Substitutions in a nanobody designed against TsaE

The target is the tRNA threonylcarbamoyladenosine biosynthesis protein TsaE from Pseudomonadota.

Target sequence: MSESLTINTNNLSDFKHTVELIATACSASVRIIFLSGELGAGKTEFARSWLRQRGIQGQIKSPSFSMVESYLDHDGQAIHHMDLYRINAVSEIRCLGLEDYIDDQLIIEWANKGIAELITCDLSITITPRGSDGRTLHLESKNNAVIEEIRNTLHHRSA

Starting nanobody, numbered sequentially along the chain: EVQLQASGGGLVQAGGSLRLSCAASRSIESFYAMGWYRQAPGKQRELVASILRLGSTVYPDSVKGRFAISRDNAENTVYLQMNSLKPEDTAVYYCNTVDDDDNQFWGQGTQVTVSS

This is the structural model for those sequences.
């Protein structure tokens, strides 16, 4: 049985800080992350804040044209940021060479394009607008410990 | 030391509403996080709402859309509005705060009983 968590943020600064806490709570076993939401909901900003938390410095490029942008965190572990917005069929996802990425960390925007037929996520995050400047993040995981650790880190800051 | 005074519990029929209050003995702006936990007989204590210093709020899905946490910095008080109450919400509710050093402070419990 999966657990879930709802987080309401009031503005961009609050959103970025919240994403950094979520990333802090997630161990290396949280590898595959699905990001869902309408265009402009905050999926790319979520990915940027996550990458910053992992120690990525410098320019973080949107993968909208390249479909995949890859980084090494401060420990030398690979993180791949994918954007499937332009994908029209699951066969196109297979053509990206998914097997080259599956053992690393993956942050995937627009996962509703069929990637769930190929891989299972460890954490799913749906981002929706809330008022004029805020966002609601709805977090789901089949591993209850993931949600529990995020909840504890948000309220206590230490895990 | 920080003292937290919780109030507002009681008996209510299913579908009803209650508002819990938690008054703090010092400025609530000094805390990183404030929240409400509940514990039903035979169950572990669970967080049902949290508000962070910057204003983000956190809820488990079991209370999503029914519970709302808020605060009044001038009154040093945190509130939990509980709507559409269900018998499974029956529990002792505890106010909790966390400071910047991760020290936790707890209020006494207030009983909420929801009859069907």
């Amino acid at each position: 049985m999966s657990e879930s968590l709802t987080i309401n943020t009031n503005n961009l600064s609050d959103f970025k800080h919240t994403v950094e806490l979520i990333a802090t709570a997630c161990s290396a076993s949280v590898r595959i992350i699905f990001l869902s939401g309408e265009l402009g909901a905050g999926k790319t900003e979520f990915a940027r804040s996550w990458l910053r938390q992992r120690g990525i410095q410098g320019q973080i490029k949107s993968p909208s044209f390249s479909m995949v942008e890859s980084y090494l965190d401060h420990d030398g572990q690979a993180i791949h940021h994918m954007d499937l917005y332009r994908i029209n069929a699951v066969s196109e996802i297979r053509c990206l060479g998914l097997e080259d990425y599956i053992d690393d960390q993956l942050i995937i925007e627009w996962a509703n394009k069929g990637i769930a037929e190929l891989i299972t996520c460890d954490l799913s995050i749906t981002i929706t607008p809330r008022g004029s400047d805020g966002r609601t993040l709805h977090l789901e995981s089949k591993n209850n410990a993931v949600i529990e650790e995020i909840r504890n880190t948000l309220h206590h800051r230490s895990a | 030391e920080v003292q937290l005074q919780a109030s507002g519990g009681g008996l209510v029929q299913a579908g009803g509403s209650l508002r819990l209050s938690c008054a703090a003995s010092r400025s609530i702006e000094s805390f990183y996080a404030m929240g409400w936990y509940r514990q039903a007989p035979g169950k572990q204590r669970e967080l049902v709402a949290s508000i962070l210093r910057l204003g983000s709020t956190v809820y488990p899905d079991s209370v999503k859309g029914r519970f709302a946490i808020s605060r009044d910095n001038a009154e040093n008080t945190v509130y939990l509005q509980m709507n559409s109450l269900k018998p499974e919400d029956t529990a002792v509710y505890y106010c909790n705060t966390v400071d910047d050093d991760d020290n936790q402070f707890w209020g006494q419990g207030t009983q909420v009983t929801v009859s069907s």

Nothing here is measured: every structure and every effect on binding is a model's prediction.

Trial 1 combines Y32W in CDR1 with V98L in CDR3. Predicted target engagement falls far below that of the starting design, which remains the current lead. Binder Y32 hydrogen-bonds to the backbone of target L154 and lies against H155 and R157, while binder V98 touches target H155 and H156. Both replacements are larger and may crowd this patch, but the variant cannot be placed reliably, and neither can be blamed alone.

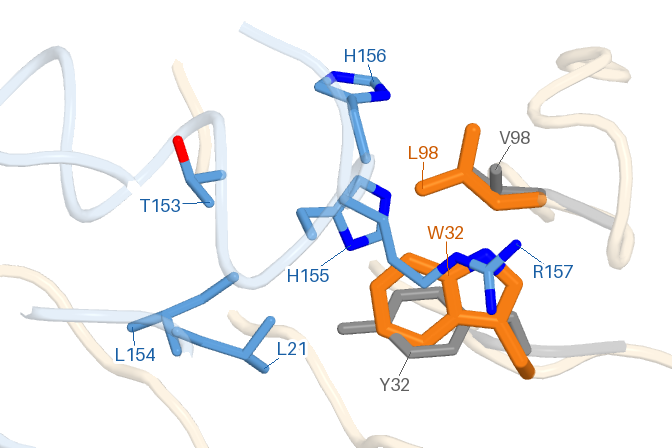
Y32W and V98L overlaid on the earlier pose near target L154 to R157, with old side chains gray, new ones orange and target residues blue. Throughout, dashed lines are the polar contacts of just the one model drawn; the discussion ignores those that don't recur across predictions.

Trial 2 applies S50Q in CDR2, and binding is expected to be greatly reduced. Binder S50 rests against target H155 and hydrogen-bonds to it. Glutamine can also form hydrogen bonds, but its longer side chain probably does not fit where the short hydroxyl does. No dependable pose emerges, and serine stays.

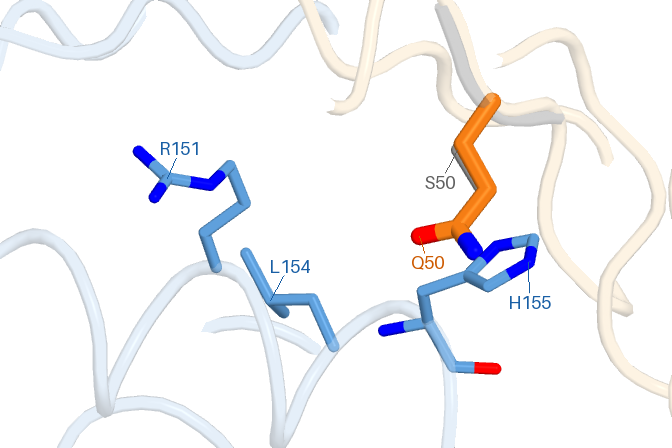
S50Q overlaid on the earlier pose beside target R151, L154 and H155.

Under the CDR3 substitutions N96M and D102A in trial 3, predicted affinity goes down steeply. In the current lead, binder N96 hydrogen-bonds to target H155 and binder D102 to target S158. Neither new side chain is a good substitute for those polar groups. With the binding mode uncertain and both changed together, the cost of each is unknown.

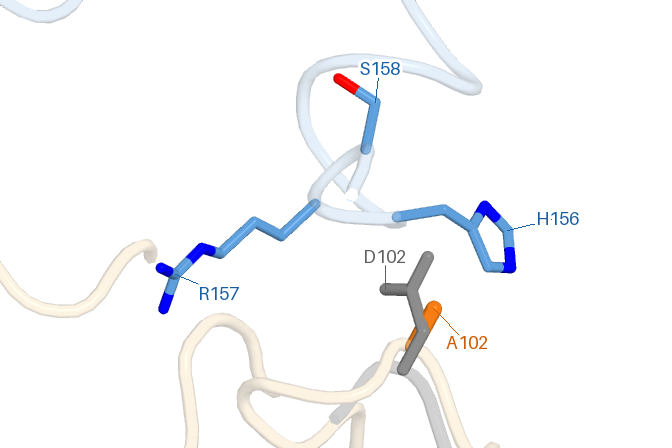
D102A near target H156, R157 and S158.

Trial 4 pairs V58I in CDR2 with D102E. Modelled engagement improves, and this variant becomes the current lead. Binder I58 meets the same hydrophobic target residues as valine did, L5, I7 and L154, and its extra carbon may fill the space better. Binder E102 gives up the hydrogen bond to target S158 and only grazes H156 to S158, while binder V98 loses contact with target H155. Better filling at position 58 is a plausible explanation, though it is not tested alone.

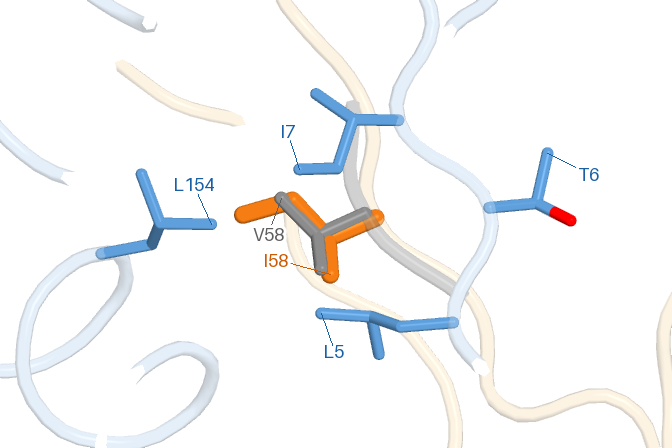
V58I among target L5, T6, I7 and L154.

With A33P and M34Y applied to CDR1 in trial 5, binding is predicted to weaken sharply. Binder A33 sits against target H155, which binder M34 only brushes. Proline restricts the backbone and removes its amide hydrogen, while tyrosine adds a bulky ring, so either could distort the loop. The model finds no convincing placement, and both are dropped.

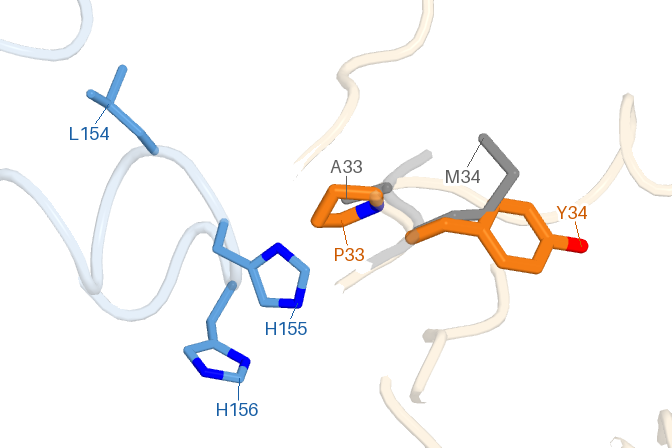
A33P and M34Y overlaid on the earlier pose near target L154, H155 and H156.

Under Q104T in trial 6, computed affinity holds about steady. Binder Q104, in CDR3, lies against target H156, which the shorter threonine hardly reaches. Elsewhere, binder Y37 loses its hydrogen bond to that histidine, the backbone of binder D100 gains one to target R157, and binder R53 is no longer close to the like charge of R157. These shifts may offset one another, and the current lead keeps Q104.

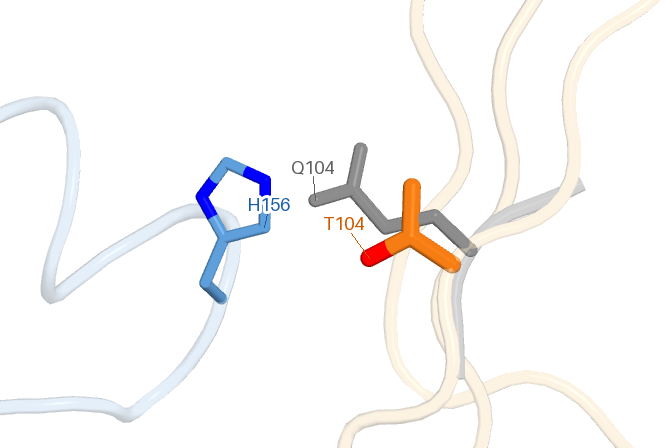
Q104T beside target H156.

Trial 7 makes the single substitution Y32S, and predicted engagement is better than the current lead's. The tyrosine's hydrogen bond to the target L154 backbone goes, as do its contacts with L154, H155 and R157. Binder S32 instead hydrogen-bonds through its backbone to target S158 and touches A159. Binder L52 now meets target S158, binder D100 meets A159, and binder V98 regains H155. The unfavorable approach between binder R53 and target R157 also disappears. Removing the ring seems to let the target's C-terminal tail settle against the nanobody, and S32 is carried forward.

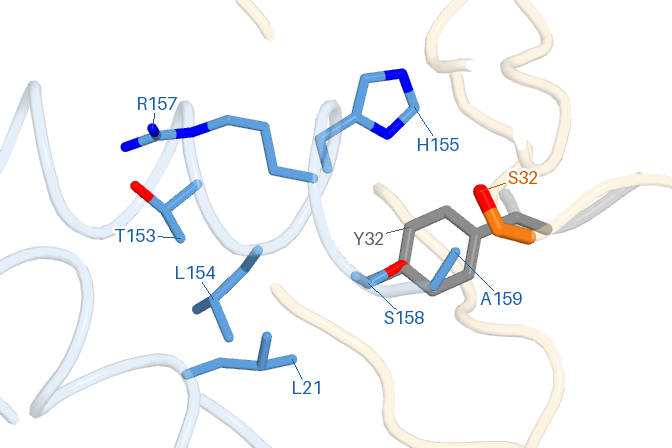
Y32S near target L154, H155, R157, S158 and A159.

With S50R and L54W applied to CDR2 in trial 8, expected binding is much reduced. Binder S50 hydrogen-bonds to target H155, and binder L54 leans on target H17 in a helix. Both replacements are considerably bulkier, and no trustworthy complex results. Trial 2 suggests that enlarging position 50 could be enough to explain this, so the effect of tryptophan remains open.

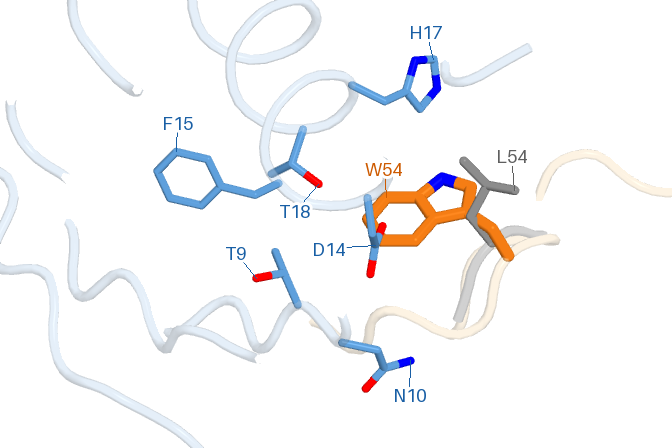
L54W overlaid on the earlier pose near target D14, F15, H17 and T18.

Under A33S in trial 9, modelled affinity stays roughly level. Binder S33 keeps alanine's contact with target H155 and adds hydrogen bonds to that residue, including its backbone. A hydroxyl must shed water to make such bonds, which may be why they bring no clear gain. The current lead retains A33.

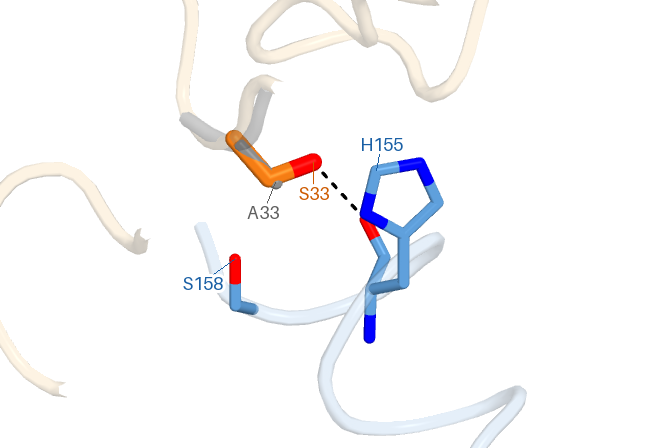
A33S beside target H155 and S158.

Trial 10 combines S56A and T57E in CDR2. Predicted engagement improves, making this variant the current lead. Binder A56 loses serine's side-chain hydrogen bonds to target D14 and T18 but keeps the backbone bond to D14. Binder E57 preserves the backbone pairing with target N8 and trades threonine's other hydrogen bond to N8 for a salt bridge with target R130. Binder D61 also loses a hydrogen bond to target T6. The new charge pair may outweigh these losses, although the two substitutions are not separated.

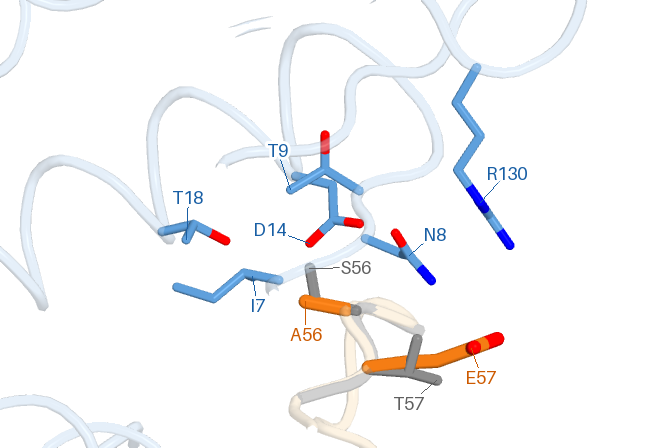
S56A and T57E near target N8, D14, T18 and R130.

With M34V and Q104E applied in trial 11, binding is predicted to be largely maintained. Binder V34, like methionine, scarcely touches target H155. Binder E104 stays against target H156 and adds a hydrogen bond to it, but binder Y37 loses its own, so the histidine essentially changes partners. Binder D61 recovers its bond to target T6. Neither substitution is kept.

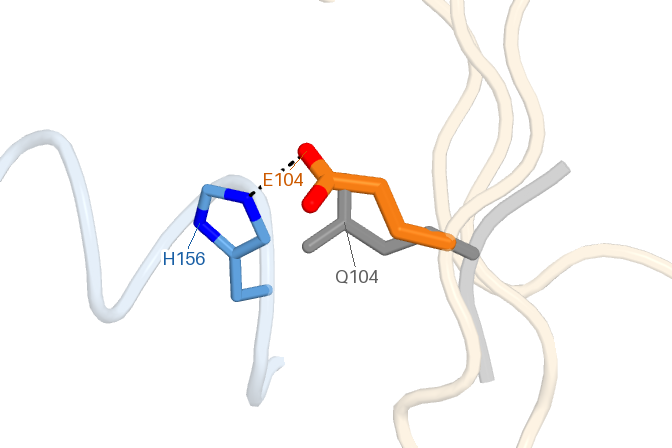
Q104E beside target H156.

Under L52T and A56Q in trial 12, both in CDR2, computed affinity drops a long way. Binder T52 still touches target S158 but loses leucine's hydrophobic contact with L154. Binder Q56 lies against target D14 and hydrogen-bonds to its backbone and to T18, and binder E102 gains a salt bridge with target R157. The added polar contacts do not rescue the variant. Lost packing on L154 may be responsible, but a cost from the larger residue at 56 cannot be excluded.

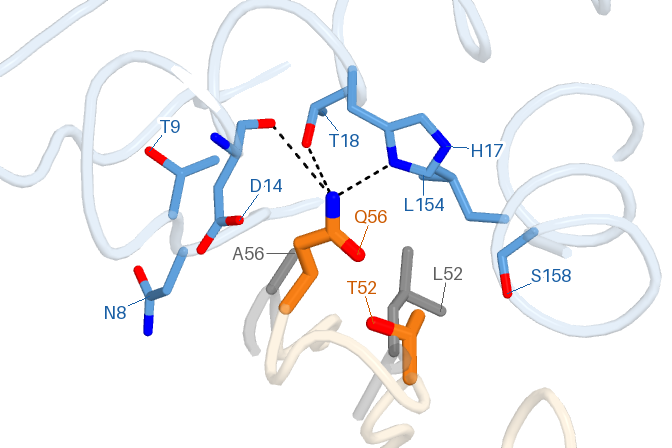
A56Q and L52T near target D14, T18, L154 and S158.

Trial 13 makes the substitution S50Y, and modelled engagement is far poorer than the current lead's. Tyrosine has a hydroxyl, like the serine that hydrogen-bonds to target H155, but carries it at the far end of a ring. The pose becomes unreliable, consistent with there being little room beside the histidine.

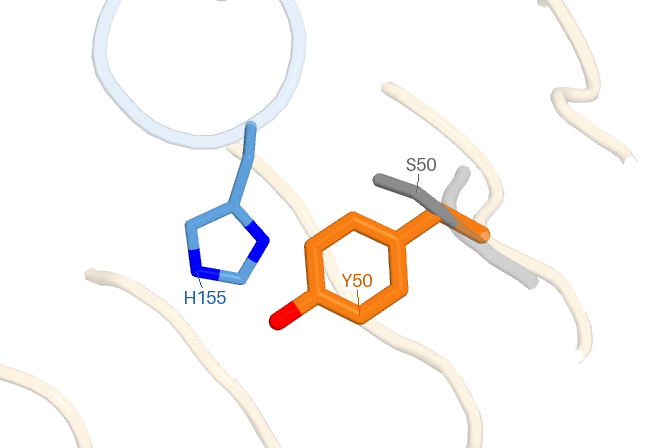
S50Y beside target H155.

With L52F and E102D applied in trial 14, expected binding is severely reduced. In the current lead, binder L52 contacts target L154 and S158, and binder E102 rests on target R157. The variant has no well-defined placement. Since the starting design accommodates D102, the rigid phenylalanine ring is the likelier cause, though this is only an inference.

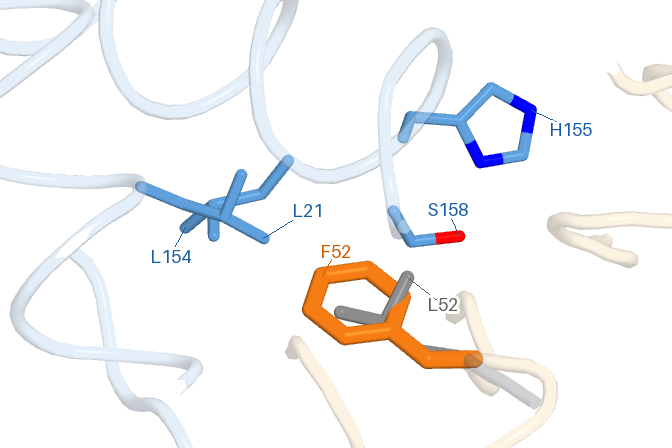
L52F near target L21, L154, H155 and S158.

Under S50I in trial 15, predicted affinity goes down markedly. Binder I50 still touches target H155 but cannot hydrogen-bond to it. Binder Y37 switches its hydrogen bond from target H156 to H155, and binder Q104 gains one to H156. Binder L47 loses contact with target H155, and binder E102 with R157. A branched, nonpolar side chain appears to disturb the arrangement around the histidine, and S50 stays.

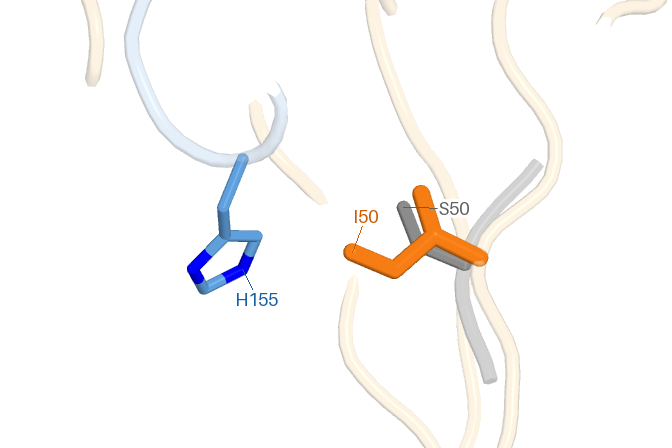
S50I beside target H155.

The best design overall is the one from trial 10, carrying Y32S, S56A, T57E, V58I and D102E. It is predicted to bind far better than the starting nanobody, and its interface is modelled with confidence.

Its sequence: EVQLQASGGGLVQAGGSLRLSCAASRSIESFSAMGWYRQAPGKQRELVASILRLGAEIYPDSVKGRFAISRDNAENTVYLQMNSLKPEDTAVYYCNTVDDDENQFWGQGTQVTVSS

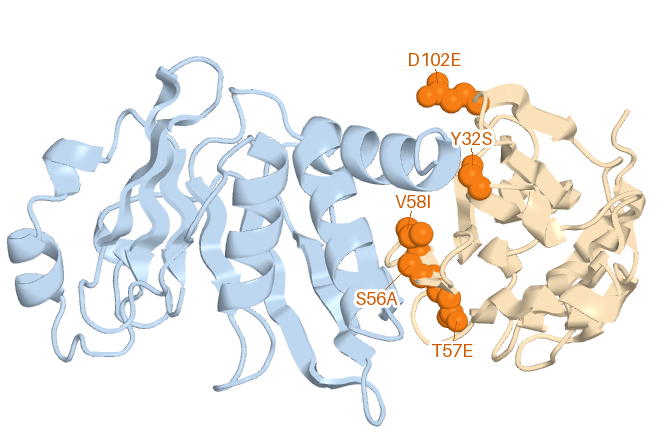
The whole final complex, with the target pale blue, the binder pale orange and side chains that differ from the start as orange spheres.

The predictions favor a binder that closely surrounds target H155, here using A33, Y37, L47, S50, N96 and V98. Position 50 is best left small and polar, since every larger replacement tried, alone or paired, fares far worse. Position 33 accepts alanine or serine. At position 32, serine is preferred to tyrosine, apparently leaving room for the target's tail, while position 104 beside target H156 tolerates some variation.

The other side of the interface rests on backbone hydrogen bonds from binder residues 55, 56, 57 and 59 to target N10, D14, N8 and T6, respectively. There the favored design has a small residue at 56, an acidic one at 57 facing target R130, isoleucine at 58 against target L5, I7 and L154, and leucine at 52 against L154. Support for these choices comes from paired substitutions, so their individual contributions are uncertain. The predictions argue against adding bulk around target H155, and against assuming that extra hydrogen bonds will improve binding or make up for lost hydrophobic contact.